User: Which surface of large ribosomal subunit protein bL9 does this nanobody cover?

Target sequence: MKTIELLLLETVDNLGIVGDVVKVKPGFARNYLLPHGIAVPPTPEMVEELAAKRAEEAARLAKLAEEQKAMVEKLEGFELTVERSANENGLLYGGVSQHEIALALQAEGFAIDDRHVRIGDQIKRLDAYDIPIVLNKELKTEIKLWVVSDDPSVQAVEEDEPAEEQAEGGEEAVAEGEESAEAVTADAE

Starting nanobody: QVQLQESGGGLVQAGGSLRLSCAASGSDFRYYNKGWYRQAPGKEREFVAGITWDGSTFYADSVKGRFTISRDNAKNTVYLQMNSLKPEDTAVYYCAVADQDLTIALFIYDEGIDYWGQGTQVTVSS

Predicted starting complex, target first:
């Protein structure tokens, strides 16, 4: 594959930092990097002009990486509890979003943004969950999230749905795996 | 171990429709950006359509309004609905996935795609 060399005028995640000379495909250079002013053809003079910026950026990213590594180590297996309203079957009225989980982690002192919390869909049941926290390809961990009722008399449901009677004509009641509508599974014993 | 398997290609008359599927196995790609590329004979592989892990879609100008990308995270599958097909859409279509951190621009220009499918032929006759 043909490549050309360009000097980055700004840091581009997953490509390089300001002051790097990177090898890119001609189409990417022609249609994105050059027109948007993100990169220019390299010259030795310009590379030298950006050397201080490059060194500064590299130091910043190294410090950030070290801080993130320390945070991931503290996050491993961290137990987070949230209280929510649920019906008698343990279904949440509002759900728990990635934003709410991120805020709860921030309240515990972790610098975690919404995008780092990888649940996809909102959590909708009282239960215990393993929540992936991903900062980047190299820094990943899981926390344990306990979603418990704000009413002590309600617990996560641990029942499987039974095979349904054939009602009328309709076959239904497909048992799901282990689904509960009570306090978190561990709470329900 | 990771496998991306395209299906749904074939021969169709101009103006017709096809629906491509790409089923993934060996890893869960919910948090990956996903998309489709194509390569016509004698040409370089080019971007067609993409969908980010969080559901935003983006398209090459040549297919906007005619093609629709979608996904089903539970089935670990991405789809491409191709309507109003033209002879110039004739190509081998490839499924591609990349981590959520690869920007849309880097995905479009194939500067960091993690996994590719084997391809499925789409032929549009006039």
């Amino acid at each position: 594959m043909k490549t050309i060399e360009l000097l980055l005028l700004e840091t581009v995640d997953n490509l390089g930092i300001v002051g790097d000379v990177v090898k890119v495909k001609p189409g990417f250079a022609r249609n994105y990097l050059l027109p948007h002013g993100i990169a220019v053809p390299p010259t030795p003079e310009m590379v030298e002009e950006l050397a201080a910026k490059r060194a500064e950026e590299a130091a910043r990213l190294a410090k950030l990486a070290e801080e993130q590594k320390a945070m991931v180590e503290k996050l491993e297996g961290f137990e987070l509890t949230v209280e929510r309203s649920a019906n008698e079957n343990g279904l949440l009225y509002g759900g728990v979003s990635q934003h709410e989980i991120a805020l709860a982690l921030q309240a515990e002192g972790f610098a975690i943004d919404d995008r780092h919390v990888r649940i996809g869909d909102q959590i909708k049941r009282l239960d215990a969950y393993d929540i992936p926290i991903v900062l980047n390809k190299e820094l990943k961990t899981e926390i344990k999230l306990w979603v418990v009722s704000d009413d002590p008399s309600v617990q996560a449901v641990e029942e499987d749905e039974p095979a349904e009677e054939q009602a009328e004509g309709g076959e239904e009641a497909v048992a799901e795996g282990e689904e509960s509508a009570e306090a978190v599974t561990a709470d329900a014993e | 171990q990771v496998q991306l398997q395209e299906s749904g290609g074939g021969l169709v008359q101009a103006g017709g429709s096809l629906r491509l599927s790409c089923a993934a196995s060996g890893s869960d790609f919910r948090y990956y950006n996903k998309g489709w590329y194509r390569q016509a004979p004698g040409k370089e592989r080019e971007f067609v359509a993409g969908i980010t892990w969080d559901g935003s879609t983006f398209y090459a100008d040549s297919v906007k309004g005619r093609f629709t990308i979608s996904r089903d995270n539970a089935k670990n599958t991405v789809y491409l609905q191709m309507n109003s097909l033209k002879p110039e859409d004739t190509a081998v279509y490839y499924c591609a996935v990349a981590d959520q951190d690869l920007t849309i621009a880097l995905f479009i220009y194939d500067e960091g795609i993690d996994y590719w499918g084997q391809g499925t032929q789409v032929t549009v006759s006039s």

Advisor: It spans two patches of the target, one around N14, K25, F28 and Y32, the other around R115 to G120 and K137. CDR3 reaches both, while CDR1 meets the second. All structures and outcomes here are computed predictions, not measurements. Numbering is sequential along each chain, not an antibody scheme. Each mutant is compared with the parent sequence, the best design so far, and replaces it only by improving on it.

User: Binder D101 forms a salt bridge with target R115 and a backbone hydrogen bond to N14. Would D101L give a firmer hold?

Advisor: Yes, the predicted hold is firmer, and D101L enters the parent sequence. Leucine trades those contacts for packing against target N136, while binder W53 meets target Q98. This spot seems to suit a nonpolar side chain.

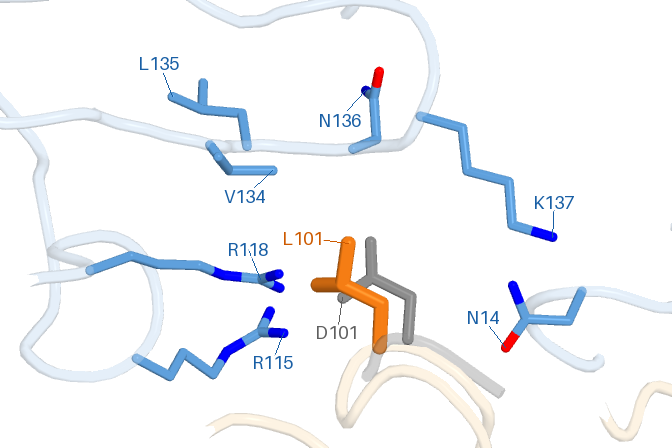
D101L near target N14, R115 and N136, with the old side chain gray, the new one orange and target residues blue. Dashes in these pictures mark polar contacts in a single prediction; the text follows the consensus of the predictions, so the two can differ.

User: Binder D99 pairs with target R118, L101 rests on N136, T103 grazes D13 and N14, and A105 meets Y32. What's the verdict on D99E, L101D, T103N and A105V?

Advisor: Unfavourable, with weaker predicted binding. D101 regains target R115, but E99 loses R118, the pose shifts and CDR1 sheds contacts. Undoing the leucine probably contributes, though the edits aren't separated.

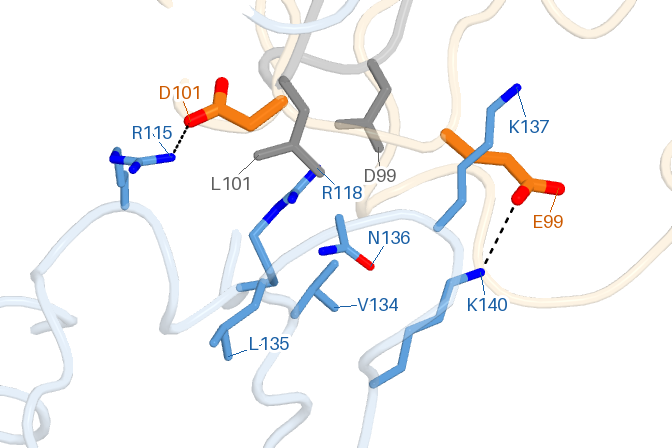
L101D and D99E beside target R115, R118, N136 and K137.

User: Binder Y109 lies against target G27, F28, N31 and Y32. Is binding diminished in the Y109M mutant?

Advisor: Yes, predicted binding is greatly diminished. No reliable pose emerges, suggesting that flexible methionine cannot replace a broad aromatic ring against this helix.

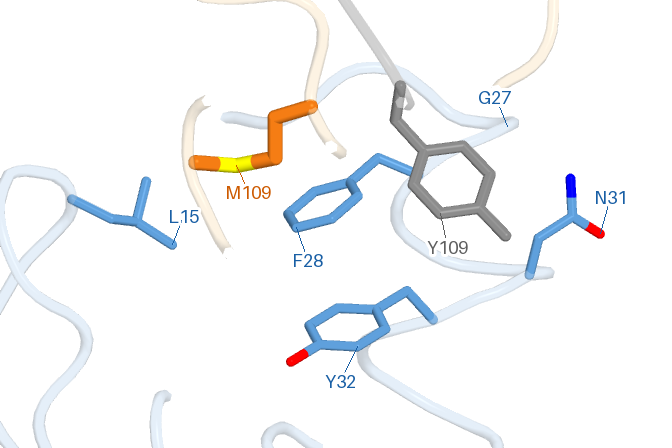
Y109M beside target G27, F28, N31 and Y32.

User: Binder R30 contacts target G120 and D121, D99 pairs with R118, T103 grazes D13 and N14, and D110 bonds to K25. Do R30K, D99E, T103N and D110G strengthen the hold?

Advisor: No, modelled binding gets much weaker. The binder cannot be placed with confidence. Three edited residues form salt bridges in the parent sequence, so disturbing them together may be the cause.

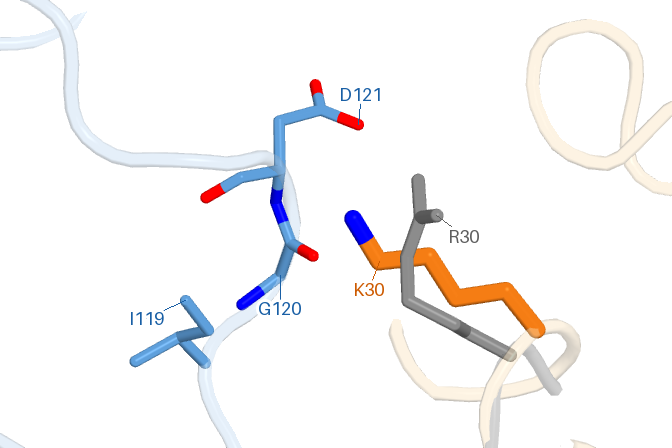
R30K, overlaid on the parent's pose, near target I119, G120 and D121.

User: Binder D54 has no steady contact, D99 pairs with target R118, Q100 bonds to R115's backbone, and A105 meets Y32. Do D54E, D99E, Q100V and A105G make it bind better?

Advisor: No, it is predicted to bind far worse. The pose moves, E99 pairs with target K140 instead, and V100 and G105 make only glancing contact. Valine's side chain cannot hydrogen-bond, which may be part of the cost.

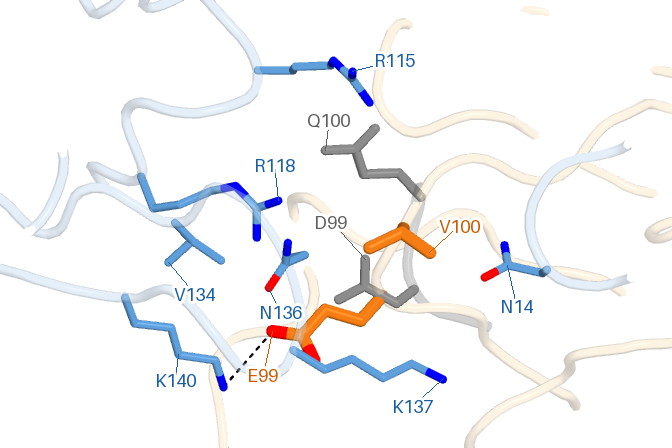
D99E and Q100V near target R115, R118, K137 and K140.

User: Binder R30 contacts target G120 and D121, Q100 bonds to R115, L102 meets N14, and E111 touches V24, K25 and F28. Briefly, how do R30Q, Q100Y, L102T and E111W change binding?

Advisor: They sharply erode predicted binding. Y100 keeps the bond to target R115, but Q30 loses D121, W111 moves to N14 and L15, and the backbone hydrogen bonds with K25 disappear. The new packing apparently cannot repay those polar losses.

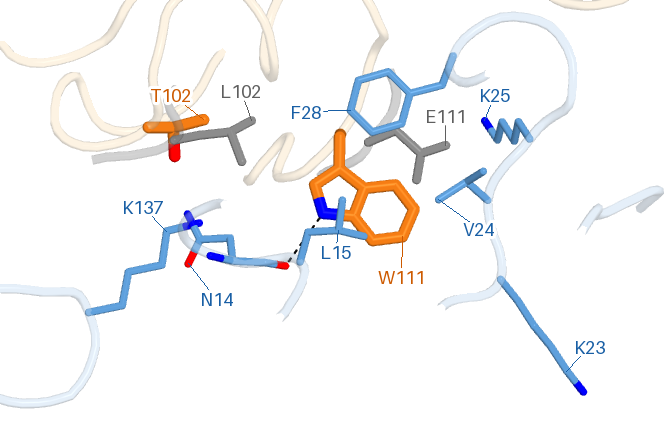
E111W and L102T near target N14, L15, K25 and F28.

User: Binder E111 lies against target V24, K25 and F28 and bonds to K25's backbone. Would E111Q alone hold more firmly?

Advisor: No, less firmly in the prediction. Glutamine keeps target V24 and F28 but loses K25, and the pose shifts. Since the size hardly changes, the negative charge probably matters beside this lysine.

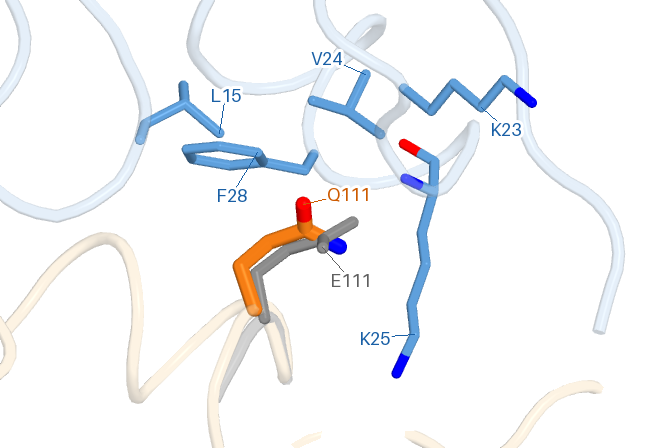
E111Q beside target V24, K25 and F28.

User: Binder D28 lacks a steady partner, Q100 bonds to target R115, L102 meets N14, and A105 meets Y32. What's the verdict on D28H, Q100E, L102R and A105L?

Advisor: Unfavourable, with much weaker computed binding. H28 reaches target R118, E100 forms a salt bridge with it, and L105 adds F28. Losing the bond to target R115's backbone and loosening contact with N14 may outweigh these gains, but the contacts don't clearly explain so large a drop.

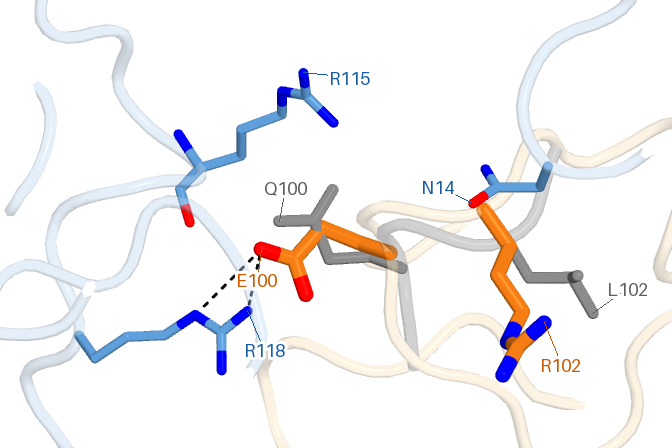
Q100E and L102R near target N14, R115 and R118.

User: Binder Y31 contacts target R118 and I119, L102 meets N14, Y109 covers the F28 helix, and D110 pairs with K25. Is binding diminished with Y31D, L102H, Y109W and D110W?

Advisor: Yes, severely, according to the prediction. The pose changes, D31 loses target I119, W109 loses G27, and W110 merely leans on K25. The missing salt bridge and backbone hydrogen bonds are plausible contributors.

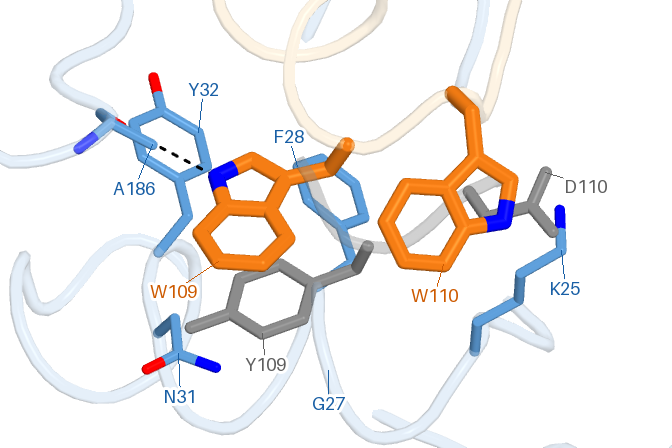
Y109W and D110W beside target K25, F28, N31 and Y32.

User: Binder R30 contacts target G120 and D121, Y31 meets R118 and I119, W53 touches Q98, and L101 rests on N136. Do R30L, Y31W, W53Q and L101F strengthen the hold?

Advisor: Yes, they strengthen predicted binding, and all four join the parent sequence. F101 nestles among target R115, H116, V134, L135 and N136, while W31 covers R118 to G120. Binder R71 gains a salt bridge with target E189, and binder D99 trades target R118 for K137. L30 and Q53 lose contacts, so the larger rings are the likelier source of the gain.

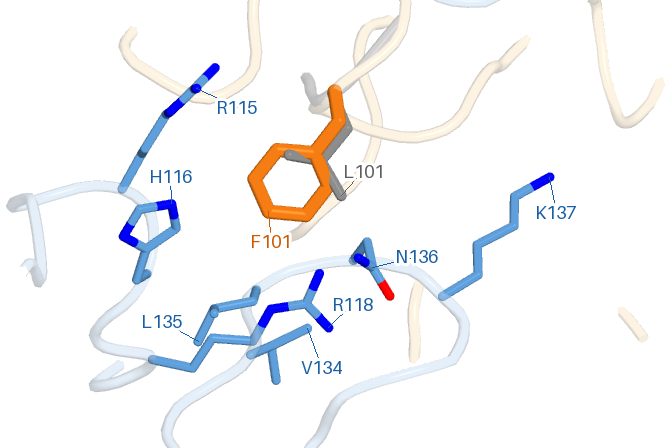
L101F among target R115, H116, V134, L135 and N136.

User: With binder F101 in that niche between target R115 and N136, does F101D bind better?

Advisor: No, it is expected to bind worse. Aspartate forms a salt bridge with target R115 but gives up the ring's packing. As before, nonpolar contact appears more valuable here than charge pairing.

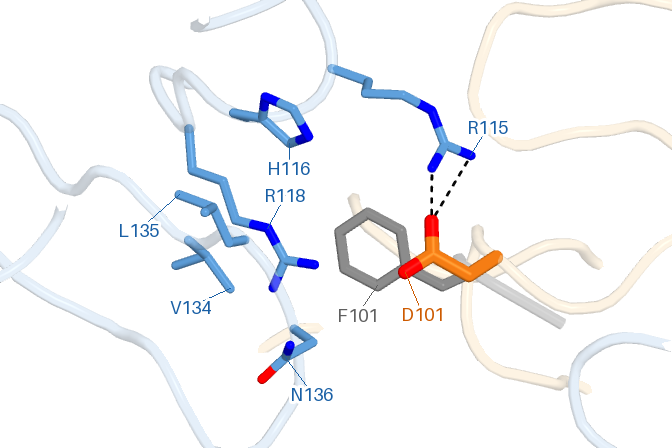
F101D beside target R115, H116 and V134.

User: Binder F101 touches target R115, H116 and V134 to N136. How does another ring, F101H, change binding?

Advisor: It erodes modelled binding. Histidine only brushes the niche, probably because it is too small and polar to fill it as phenylalanine does.

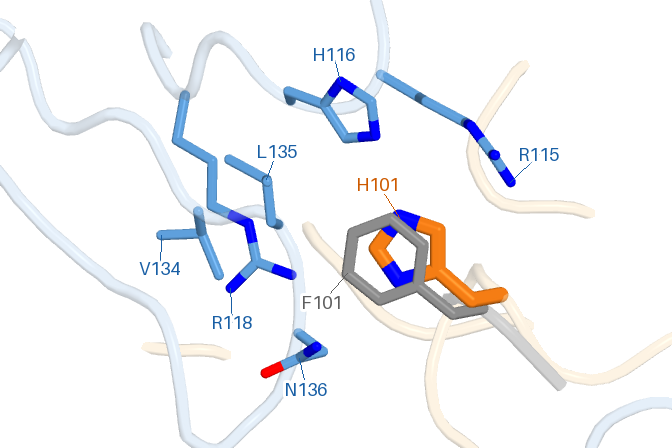
F101H near target R115, H116, V134 and L135.

User: Binder W31 covers target R118, I119 and G120. Would W31F hold on more firmly?

Advisor: No, the predicted hold is less firm. Phenylalanine keeps target R118 and I119 but misses G120, and binder R71 loses its salt bridge. Tryptophan's extra reach seems useful.

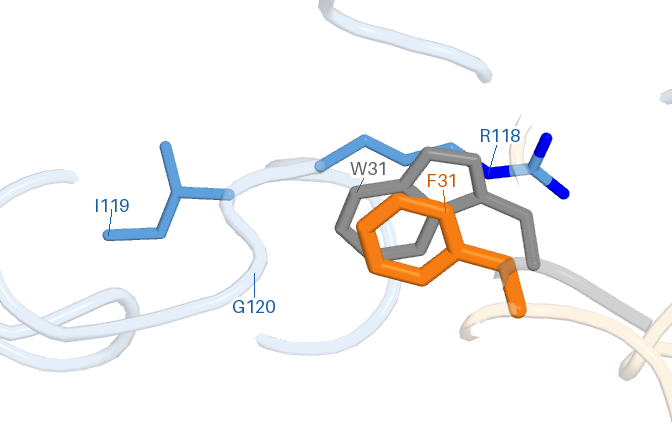
W31F beside target R118, I119 and G120.

User: Binder Q100 bonds to target R115 and R118, F101 fills its niche, L106 meets N14 and F28, and D110 pairs with K25. What's the verdict on Q100R, F101W, L106R and D110N?

Advisor: Unfavourable, with far weaker predicted binding. There is no dependable pose to inspect. Adding arginines and removing an acid may cause repulsion from this basic surface, and tryptophan may crowd the niche, but neither effect is isolated.

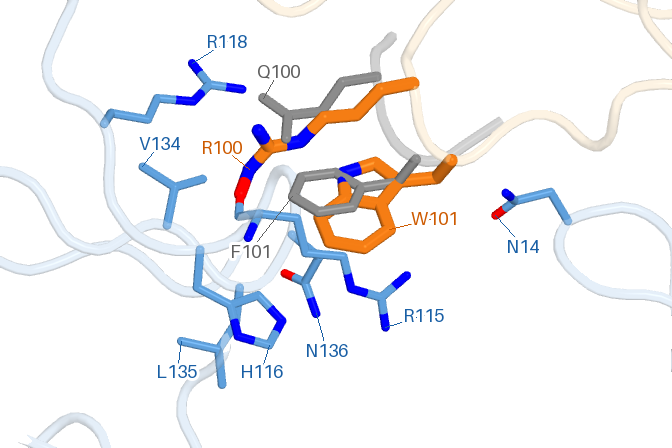
F101W and Q100R near target R115, H116, R118 and N136.

User: Given binder W31's packing along target R118 to G120, is binding diminished in the W31Y mutant?

Advisor: Yes, computed binding is diminished. Tyrosine touches target R118 and hydrogen-bonds to G120's backbone but loses I119, while binder F101 loses target V134. This reversal suggests that tryptophan's broad face contributes to the earlier gain.

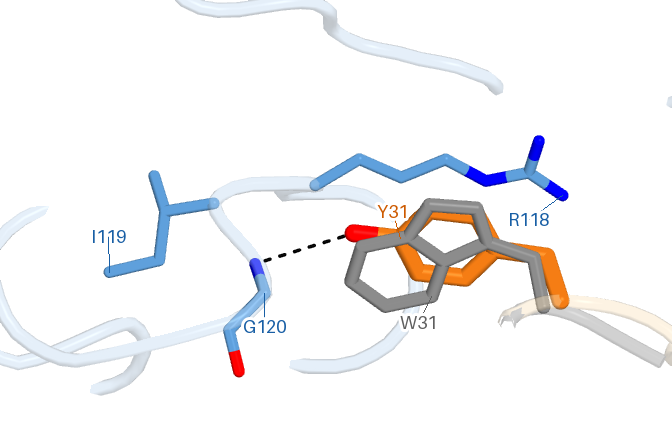
W31Y beside target R118, I119 and G120.

User: Binder L30 grazes target G120, D110 and E111 both hold K25, and D114 pairs with K137. Do L30I, D110E, E111D and D114T strengthen binding?

Advisor: No, predicted binding gets much weaker. E110 only skims target K25, D111 skims L15, and T114 has no steady partner. Positions 110 and 111 keep their charge, so side-chain length may matter, although the lost salt bridge to target K137 could also be responsible.

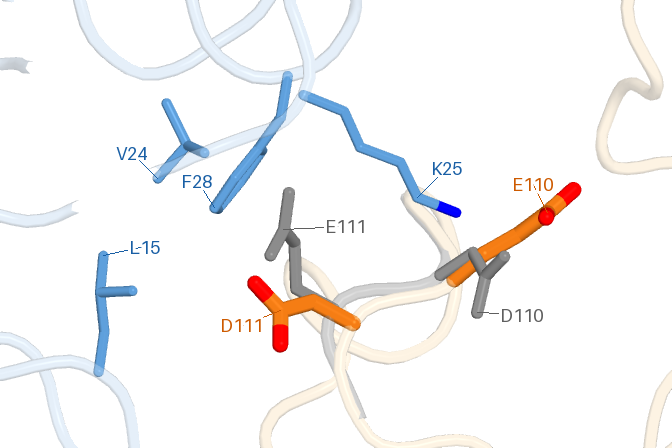
E111D and D110E near target L15, V24, K25 and F28.

User: Binder W31 covers target R118 to G120, Q100 bonds to R115 and R118, F101 fills its niche, and D110 pairs with K25. Do W31F, Q100D, F101D and D110G make it bind better?

Advisor: No, it is modelled as binding far worse. D100 forms salt bridges with target R115 and R118, but D101 and G110 make only backbone hydrogen bonds. W31F and F101D are each unfavourable alone, and the new charge pairs apparently cannot compensate.

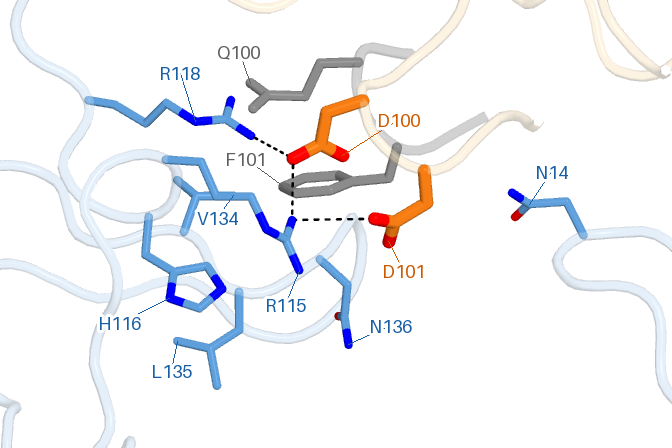
F101D and Q100D near target N14, R115 and R118.

User: Binder D99 rests against target K137. Briefly, how does D99Q change binding?

Advisor: It greatly erodes predicted binding. Glutamine scarcely reaches target K137, the pose shifts, and binder W31 loses target I119 and G120. A short acid may help position CDR3 among the target's basic residues.

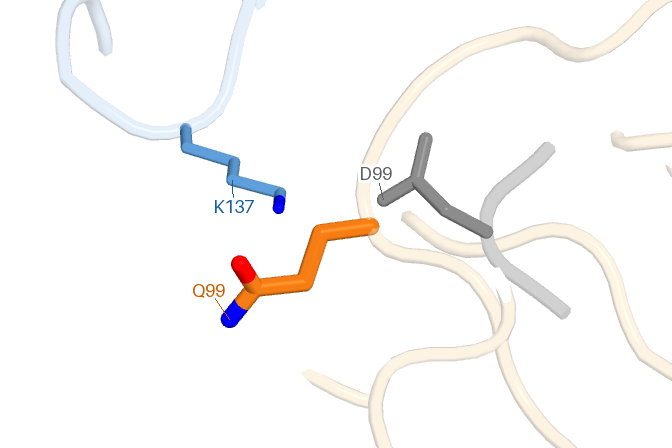
D99Q beside target K137.

User: Which design is best overall?

Advisor: The one carrying R30L, Y31W, W53Q and D101F relative to the start. It is predicted to bind better than the starting nanobody, with moderate confidence in its interface.

Its sequence is: QVQLQESGGGLVQAGGSLRLSCAASGSDFLWYNKGWYRQAPGKEREFVAGITQDGSTFYADSVKGRFTISRDNAKNTVYLQMNSLKPEDTAVYYCAVADQFLTIALFIYDEGIDYWGQGTQVTVSS

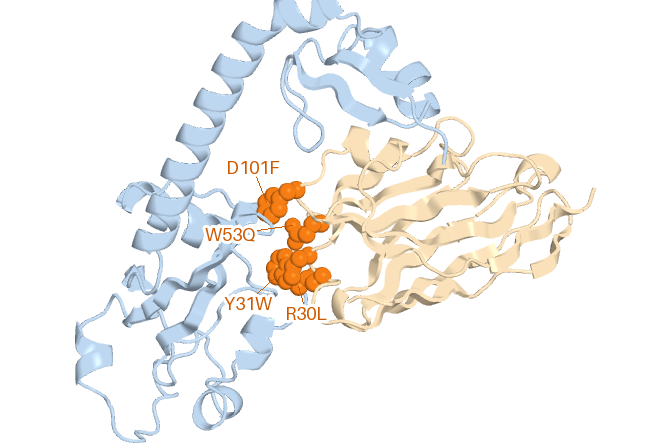
The whole final complex, with the target pale blue, the binder pale orange and side chains that differ from the start as orange spheres.

User: What does this target want from a binder?

Advisor: The predictions favor broad aromatic contacts at three binder positions: tryptophan at 31 along target R118 to G120, phenylalanine at 101 between target R115 and the V134 strand, and tyrosine at 109 against the target helix bearing F28 and Y32.

They also favor acids near the target's lysines, with binder D99 by K137 and binder E111 by K25. Keeping binder D110 and D114 for their salt bridges, and Q100 for its hydrogen bonds, looks sensible too, though that evidence comes only from combined edits.

The changes to avoid in the binder are smaller rings at 31, aspartate or histidine at 101, methionine at 109, and glutamine in place of the acids at 99 or 111.